# Mutating a minibinder against a bacterial ATP-dependent zinc protease

The target was a protein from Gammaproteobacteria annotated as an ATP-dependent zinc protease, and the sequence used may represent one domain of it.

Target sequence: MPEEKTLLGWREWVCLPALHIDAIKAKIDTGAKTCALHAYFIEVYQKDNQDWLRFDIHPYQDRADLSVECHAKLVERRNVTDSGGHIENRFVIETDLAVGQHRFKSQVTLTDRENMRFRMLLGRNALNGRFVVDSEQSYCLGSDPAEIYAV

The binder was a minibinder of 73 residues.

Starting binder sequence: MTEYQEAILELKKARKMVKENGLQQPPAFLLVSQLVKKEHFRQLRDAYKNGDKEKAIEMIDIMIKELEEKDRQ

Here is the predicted structure of the unmutated complex.
Amino acid sequence: MPEEKTLLGWREWVCLPALHIDAIKAKIDTGAKTCALHAYFIEVYQKDNQDWLRFDIHPYQDRADLSVECHAKLVERRNVTDSGGHIENRFVIETDLAVGQHRFKSQVTLTDRENMRFRMLLGRNALNGRFVVDSEQSYCLGSDPAEIYAV
Amino acid sequence: MTEYQEAILELKKARKMVKENGLQQPPAFLLVSQLVKKEHFRQLRDAYKNGDKEKAIEMIDIMIKELEEKDRQ
Repeated sequence: MPEEKTLLGWREWVCLPALHIDAIKAKIDTGAKTCALHAYFIEVYQKDNQDWLRFDIHPYQDRADLSVECHAKLVERRNVTDSGGHIENRFVIETDLAVGQHRFKSQVTLTDRENMRFRMLLGRNALNGRFVVDSEQSYCLGSDPAEIYAV
Repeated sequence: MTEYQEAILELKKARKMVKENGLQQPPAFLLVSQLVKKEHFRQLRDAYKNGDKEKAIEMIDIMIKELEEKDRQ
């Protein structure tokens, strides 16, 4: 086979270095094109004549007291229709993803999915060309994010 | 339903959550952040970070009034 892809389980630890998120648990979501990140208190501000976002991320579900303040350039606003027929305006950013040994930029939507066990979803744009998914496995990249992404 | 009415509903849901369950995981407030005064939104965010339940409710109520006034214009 001319291509070699890294095996992922259905969930993995991911790092978002440009947002200073050292580790966040992500679910692999092949049903979605674009990655999603659960963000709080999202604000638009102007920097160097460009729209930027300031938002909070809670990377650990059991540590609601741990908040990471993030800044990213706004790429676009995207209207998405939810299952109830409501149109939701979502912000899109572009940021660096670290997934195992892979480093690449990806678009990420900022979303309000408060009842999910995962603060991040990896969509097909992040997966294509890089990964194959074994839905029977978890944490194929490792169970300890500090060993995967930092010493 | 107008954007203002949707934002007011989001704020009322958040107020109910704060009164019933305390300051839990903060809401995204995607629509609210685009419609209210920046200073008021920042004060609400700070109240959540500081664990100040009374201030959070106060700021939610201020923002509801702000949006109700804008919705009538």

The site centred on target residues A39 to V44, where a loop runs into a strand. Around this stretch lay the target's strand residues R54, D56, E69, R77, N89 and F91, and its loop residues H58, D112 and E114. The binder faced the site mainly with its second helix and the loop leading into it.

None of these binders was made or assayed, so every structure and binding effect described here is a computed prediction. Each mutant was built on, and compared with, the parent sequence, meaning the best design up to that point.

Mutant 1. The mutation was L to R at position 44, in the binder's second helix, where the leucine rested against target F41. In a word, the predicted binding was worse, and by a wide margin. The mutant could not be placed reliably on the target, so there were no new contacts to inspect. The likely problem was that a charged side chain, which is costly to take out of water, had replaced a hydrophobic one beside an aromatic ring. L44 was kept.

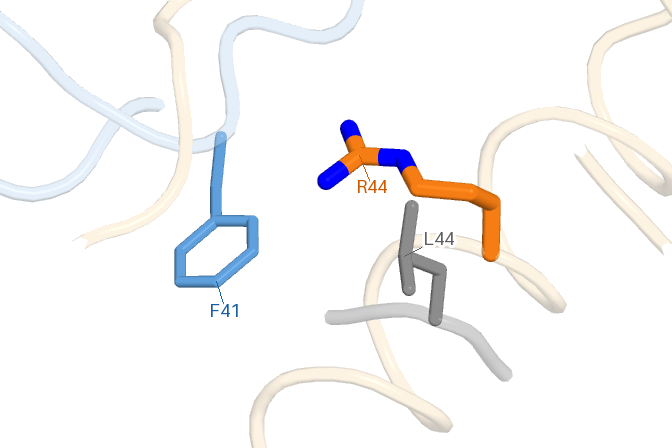
L to R at binder position 44 beside target F41, with the old side chain in gray, the new one in orange and the target residue in blue. Here and below, any dashes link polar atoms that lie close in one sampled model; the description keeps to bonds found in a majority of the models.

Mutant 2. In the binder's loop, A was changed to Q at position 28. The alanine had touched target D112 and shared a backbone hydrogen bond with target F41. Compared with the parent sequence, the mutant was predicted to have about the same affinity. Glutamine kept both contacts and added packing and a backbone hydrogen bond with target I42, but binder Q25 stopped packing against target Y40, and binder L30 left target I42. The gains and losses may have cancelled, and the mutation was not adopted.

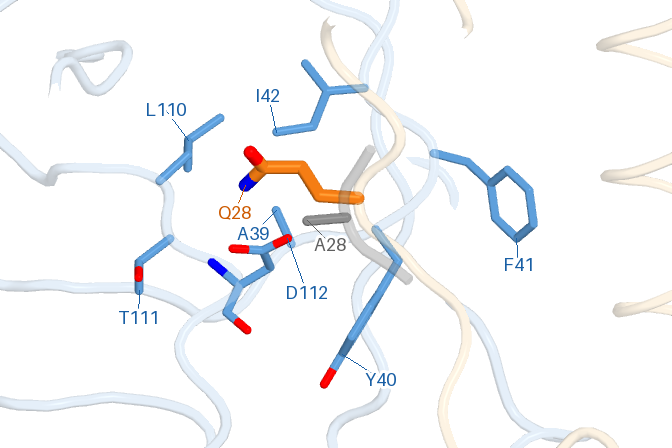
A to Q at binder position 28, with target A39 to I42 and L110 to D112.

Mutant 3. This mutant carried S to L at position 33, a loop serine that had hydrogen bonded to the backbone of target I42. Introducing the leucine decreased the binder's predicted affinity, and no dependable model of the complex emerged. A small hydroxyl group can approach an exposed backbone and bond to it, whereas leucine is bulkier and has no polar group on its side chain, which probably explained the loss. S33 stayed.

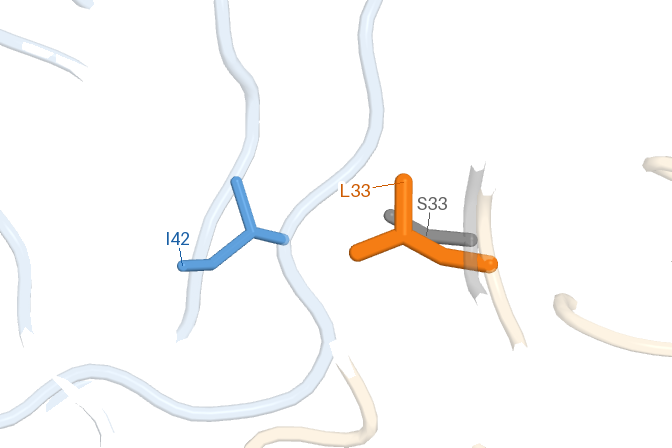
S to L at binder position 33, next to target I42.

Mutant 4. The mutation M to F at position 17 lay in the binder's first helix, where the methionine had no consistent contact with the target. When introduced into this binder, it had essentially no effect on predicted binding. The phenylalanine did not engage the target either, although binder Q25 lost its packing against target Y40. Exchanging hydrophobic residues outside the interface seemed to be tolerated, and the parent sequence was retained.

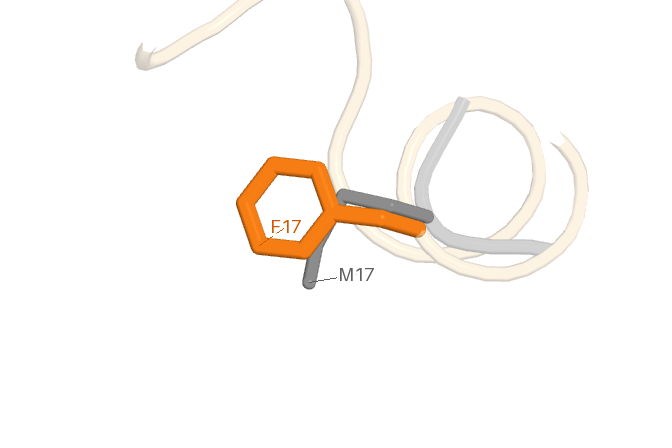
M to F at binder position 17, with no target residue near enough to be drawn.

Mutant 5. In the second helix, Y was changed to L at position 48, where the tyrosine had leaned on target F41. The outcome for predicted binding was a decline, and the binder's placement became uncertain. Leucine is hydrophobic but shorter and not flat, so the contact probably depended on the reach or shape of the aromatic ring. Y48 was kept.

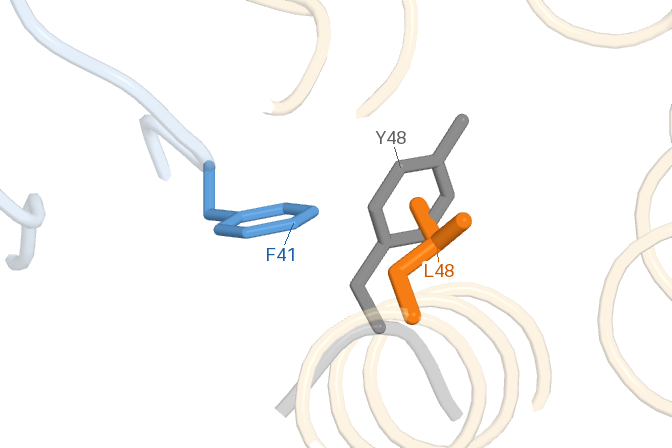
Y to L at binder position 48, beside target F41.

Mutant 6. Three loop mutations came together: A to K at position 28, S to F at position 33 and Q to Y at position 34. The alanine had contacted target F41 and D112, the serine had bonded to the backbone of target I42, and the glutamine had bonded to target R77 while lying against target F91. The computed verdict on the trio was much weaker binding, with no credible bound arrangement. Three larger side chains may have crowded the loop and disrupted its hydrogen bonds. Replacing S33 had already been unfavorable in mutant 3, but the blame here could not be divided, and all three were dropped.

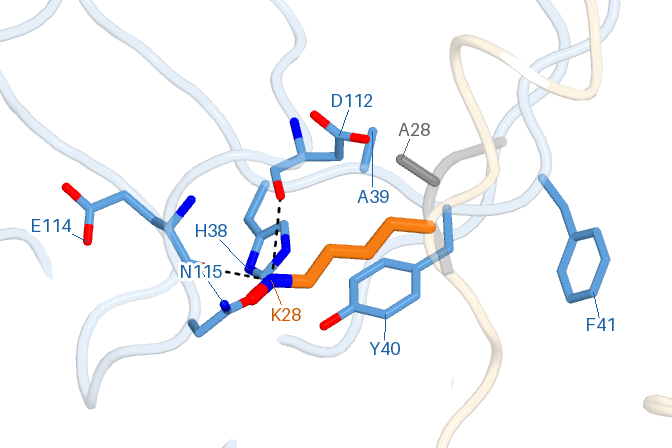
A to K at binder position 28, with target H38 to F41, D112, E114 and N115.

Mutant 7. The mutation A to G at position 28 removed the methyl group of the loop alanine, which had touched target D112 and bonded through its backbone to target F41. Summed up in a word, the prediction was better. Glycine made backbone hydrogen bonds with both F41 and I42 of the target, while the packing against target D112 disappeared, as did that between binder Q25 and target Y40. Glutamine had gained the same bond to I42 without benefit, so that bond was probably only part of the reason. Glycine's conformational freedom may have let the two backbones pair with less strain. This mutant became the parent sequence.

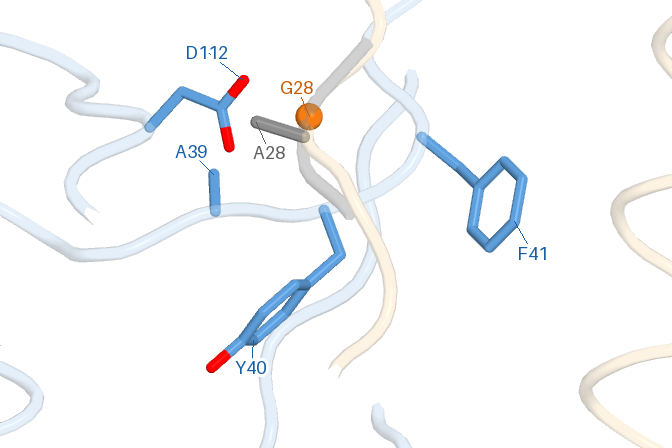
A to G at binder position 28, with target A39, Y40, F41 and D112.

Mutant 8. In the second helix, K was changed to T at position 38. The lysine had bonded to the backbone of target V44 in the starting design but had no persistent partner in the parent sequence. Relative to that parent, the mutation was predicted to enhance affinity. Threonine itself only grazed target E43. However, binder L30 left target I42, met target E88 and formed a backbone hydrogen bond to target R77, while binder Q34 settled against target V44. The benefit may therefore have been indirect, through a reseating of the neighboring loop. T38 was carried forward alongside G28.

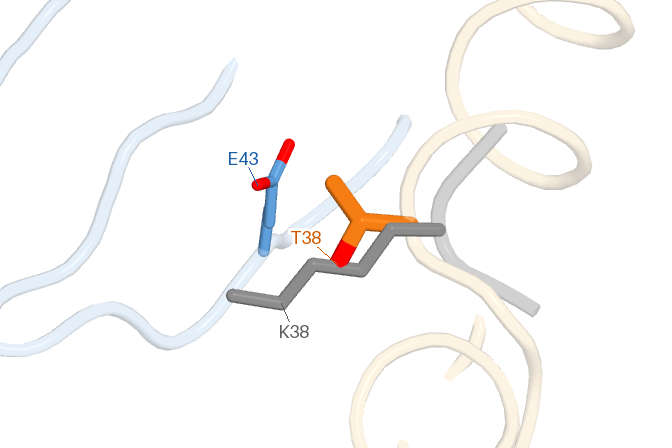
K to T at binder position 38, near target E43.

Mutant 9. The mutation was R to Y at position 45, in the second helix. The arginine had packed against target F41 and R54 and, despite the like charge of R54, formed salt bridges with target D56 and E69. Introducing tyrosine sharply decreased the predicted affinity, and the complex could no longer be modelled with confidence. A neutral ring cannot form salt bridges, so the loss of charge pairing was the likeliest cause. R45 stayed.

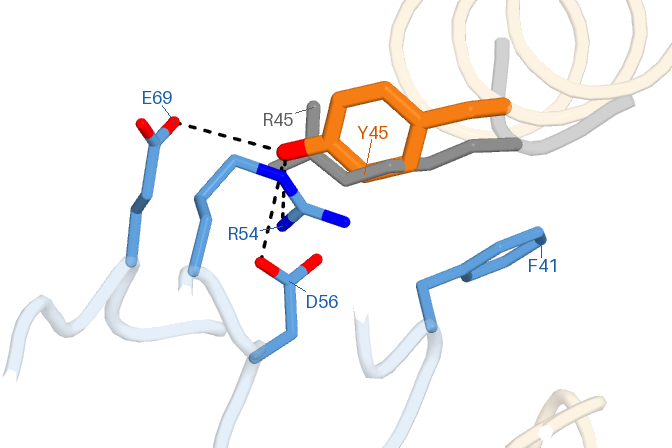
R to Y at binder position 45, with target F41, R54, D56 and E69.

Mutant 10. One helical turn away, R was changed to H at position 42. This arginine had formed a salt bridge with target E43 while sitting near the positive charge of target R54. In this binder, the mutation made little difference to predicted binding. Histidine packed against E43 and hydrogen bonded to it, and those contacts, together with reduced repulsion, may have offset the lost salt bridge. The parent sequence was left as it was.

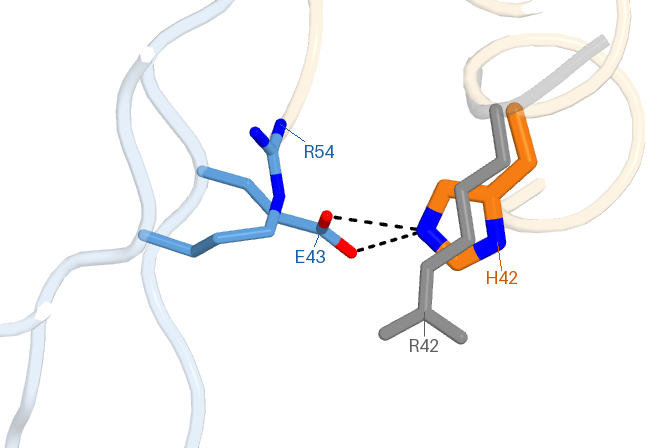
R to H at binder position 42, with target E43 and R54.

Mutant 11. A change was made in the loop: P to W at position 27. The proline had both packed against target F41 and shared a backbone hydrogen bond with it. The result was a fall in predicted binding. Tryptophan kept the hydrogen bond but lay against target E114 instead, and binder P26 also lost contact with target F41. Binder L30 traded target R77 and E88 for I42 and D112, and binder Q34 gained a hydrogen bond to target R77. The compact, rigid proline had probably helped hold the loop against the target's aromatic ring, and it was kept.

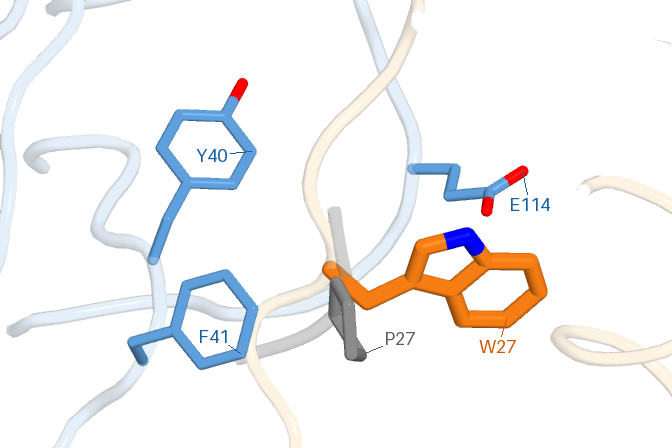
P to W at binder position 27, with target Y40, F41 and E114.

Mutant 12. The mutation E to Q at position 6 neutralized a glutamate in the first helix that had no lasting contact with the target. It left predicted binding about where it was. Glutamine found no partner on the target either, suggesting that this charge mattered little to the interface. The mutation was not carried forward.

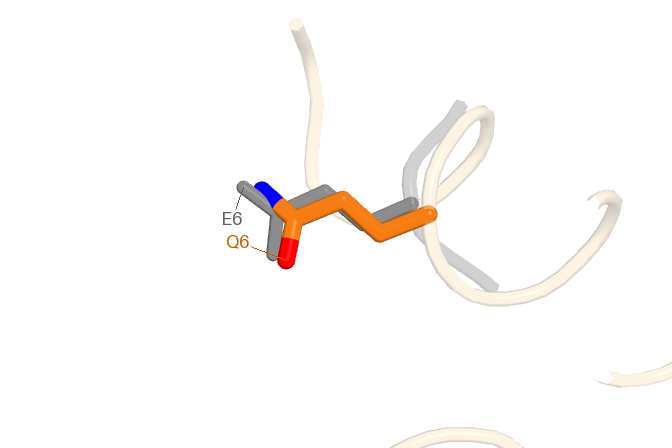
E to Q at binder position 6, with no target residue within drawing range.

Mutant 13. This mutant combined Q to N at position 25 in the loop with F to I at position 41 and R to P at position 45 in the second helix. Binder Q25 had touched target E114, binder F41 had covered target F41, I42 and E43, and binder R45 had contacted target F41, R54, D56 and E69. The one-word summary of the prediction was worse. Asparagine made no regular contact, and the isoleucine and proline touched only target F41. The binder's loop gained contacts with target I42, R90 and D112, but its F29 left target F41 and its S33 lost the bond to target I42. Lost salt bridges, a missing ring and a proline within a helix could each have contributed. None of the three was adopted.

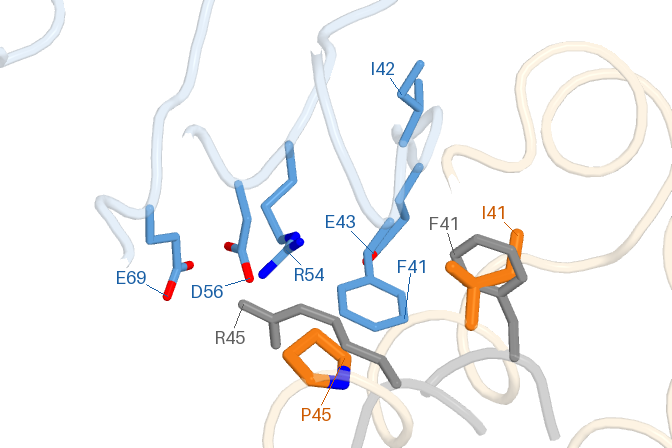
R to P at binder position 45 and F to I at binder position 41, with target F41 to E43, R54, D56 and E69.

Mutant 14. In the loop, L was changed to D at position 31, where the leucine had only brushed target R77. Against the parent sequence, this was predicted to reduce affinity. Aspartate also made only glancing contact with R77 and formed no salt bridge. Binder L30 lost its backbone bond to R77 and returned to target I42, and binder F41 came away from target E43. The direct contacts did not explain the result, though the leucine may have supported the loop's shape. L31 was retained.

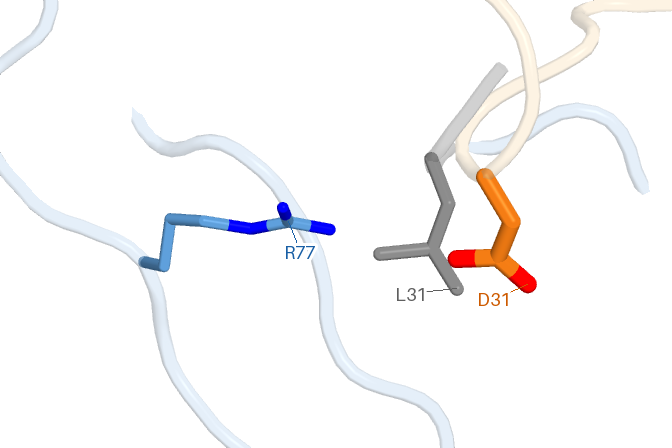
L to D at binder position 31, near target R77.

Mutant 15. The mutation F to M at position 41 replaced the binder ring that had spanned target F41, I42 and E43. Introducing methionine greatly decreased the computed affinity. It reached only target F41, and the loop shifted too: binder G28 and L30 lost their backbone bonds to target I42 and R77, respectively, and binder F29 left target F41. New contacts from binder L30 to target R90 and D112 apparently did not compensate. A broad, rigid ring probably filled this space and braced the loop better than a flexible chain could. The phenylalanine stayed.

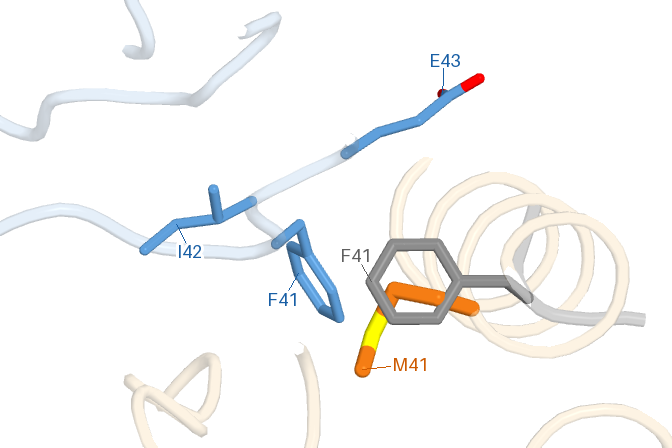
F to M at binder position 41, with target F41, I42 and E43.

Mutant 16. Three mutations were combined: K to L at position 19 in the first helix, and F to Y at position 41 and R to H at position 42 in the second. The lysine had no stable target contact, the phenylalanine had lain across target F41 to E43, and the arginine had paired with target E43 near R54. Together, the mutations strengthened predicted binding. L19 remained out of contact, Y41 packed against target F41 and I42 and hydrogen bonded to the I42 backbone, and H42 packed against and bonded to target E43. Binder G28 exchanged its backbone bond to target F41 for one to D112, binder L30 gained target N89 but lost its bond to R77, and binder E10 was no longer close to the like charge of target D112. Tyrosine was a plausible contributor, since it kept the ring while adding a hydroxyl and H42 alone had been neutral, but it was never tried by itself. All three mutations were kept.

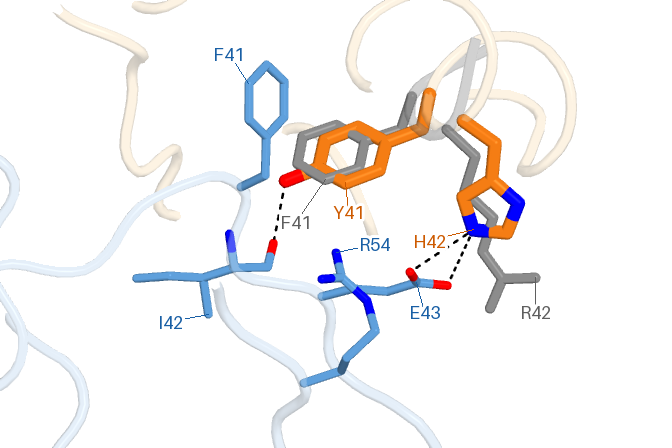
F to Y at binder position 41 and R to H at binder position 42, with target F41, I42, E43 and R54.

Mutant 16 was the best design overall, differing from the start by L19, G28, T38, Y41 and H42. It was predicted to bind far better than the starting binder, and its interface was modelled with confidence.

Final binder sequence: MTEYQEAILELKKARKMVLENGLQQPPGFLLVSQLVKTEHYHQLRDAYKNGDKEKAIEMIDIMIKELEEKDRQ

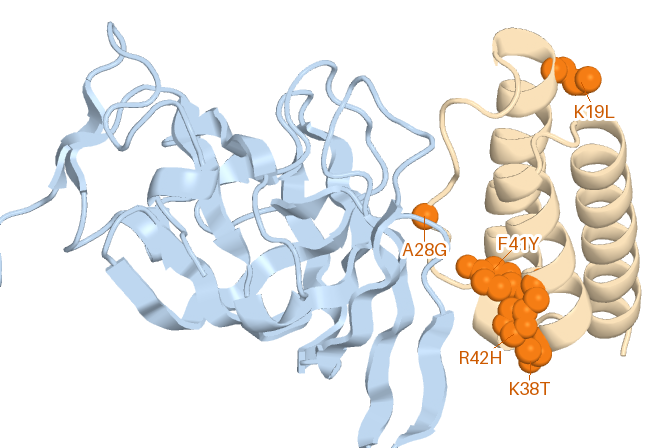
The whole final complex, with the target in pale blue, the binder in pale orange and the side chains that differ from the start as orange spheres.

Above all, the predictions favored a binder that enclosed target F41. Binder P26, P27 and F29 did this from the loop, and Y41, L44, R45 and Y48 from the second helix. Among the residues tried, the preferences were proline at binder position 27, aromatic rings at 41 and 48, a hydrophobic leucine at 44, and an arginine at 45 that could also reach target D56 and E69.

The predictions also favored hydrogen bonds to the exposed backbone of target F41 and I42, supplied in the final design by the binder backbone at P27 and G28, and by S33 and Y41. Threonine was preferred to lysine at binder position 38, and either arginine or histidine at 42 suited target E43. The mutations at binder positions 6 and 17, outside the interface, made little difference. The changes to avoid, according to the predictions, were a positive charge at binder position 44, a negative charge at 31, bulky hydrophobic replacements at 27 or 33, removal of the ring at 41 or 48, and loss of the arginine at 45.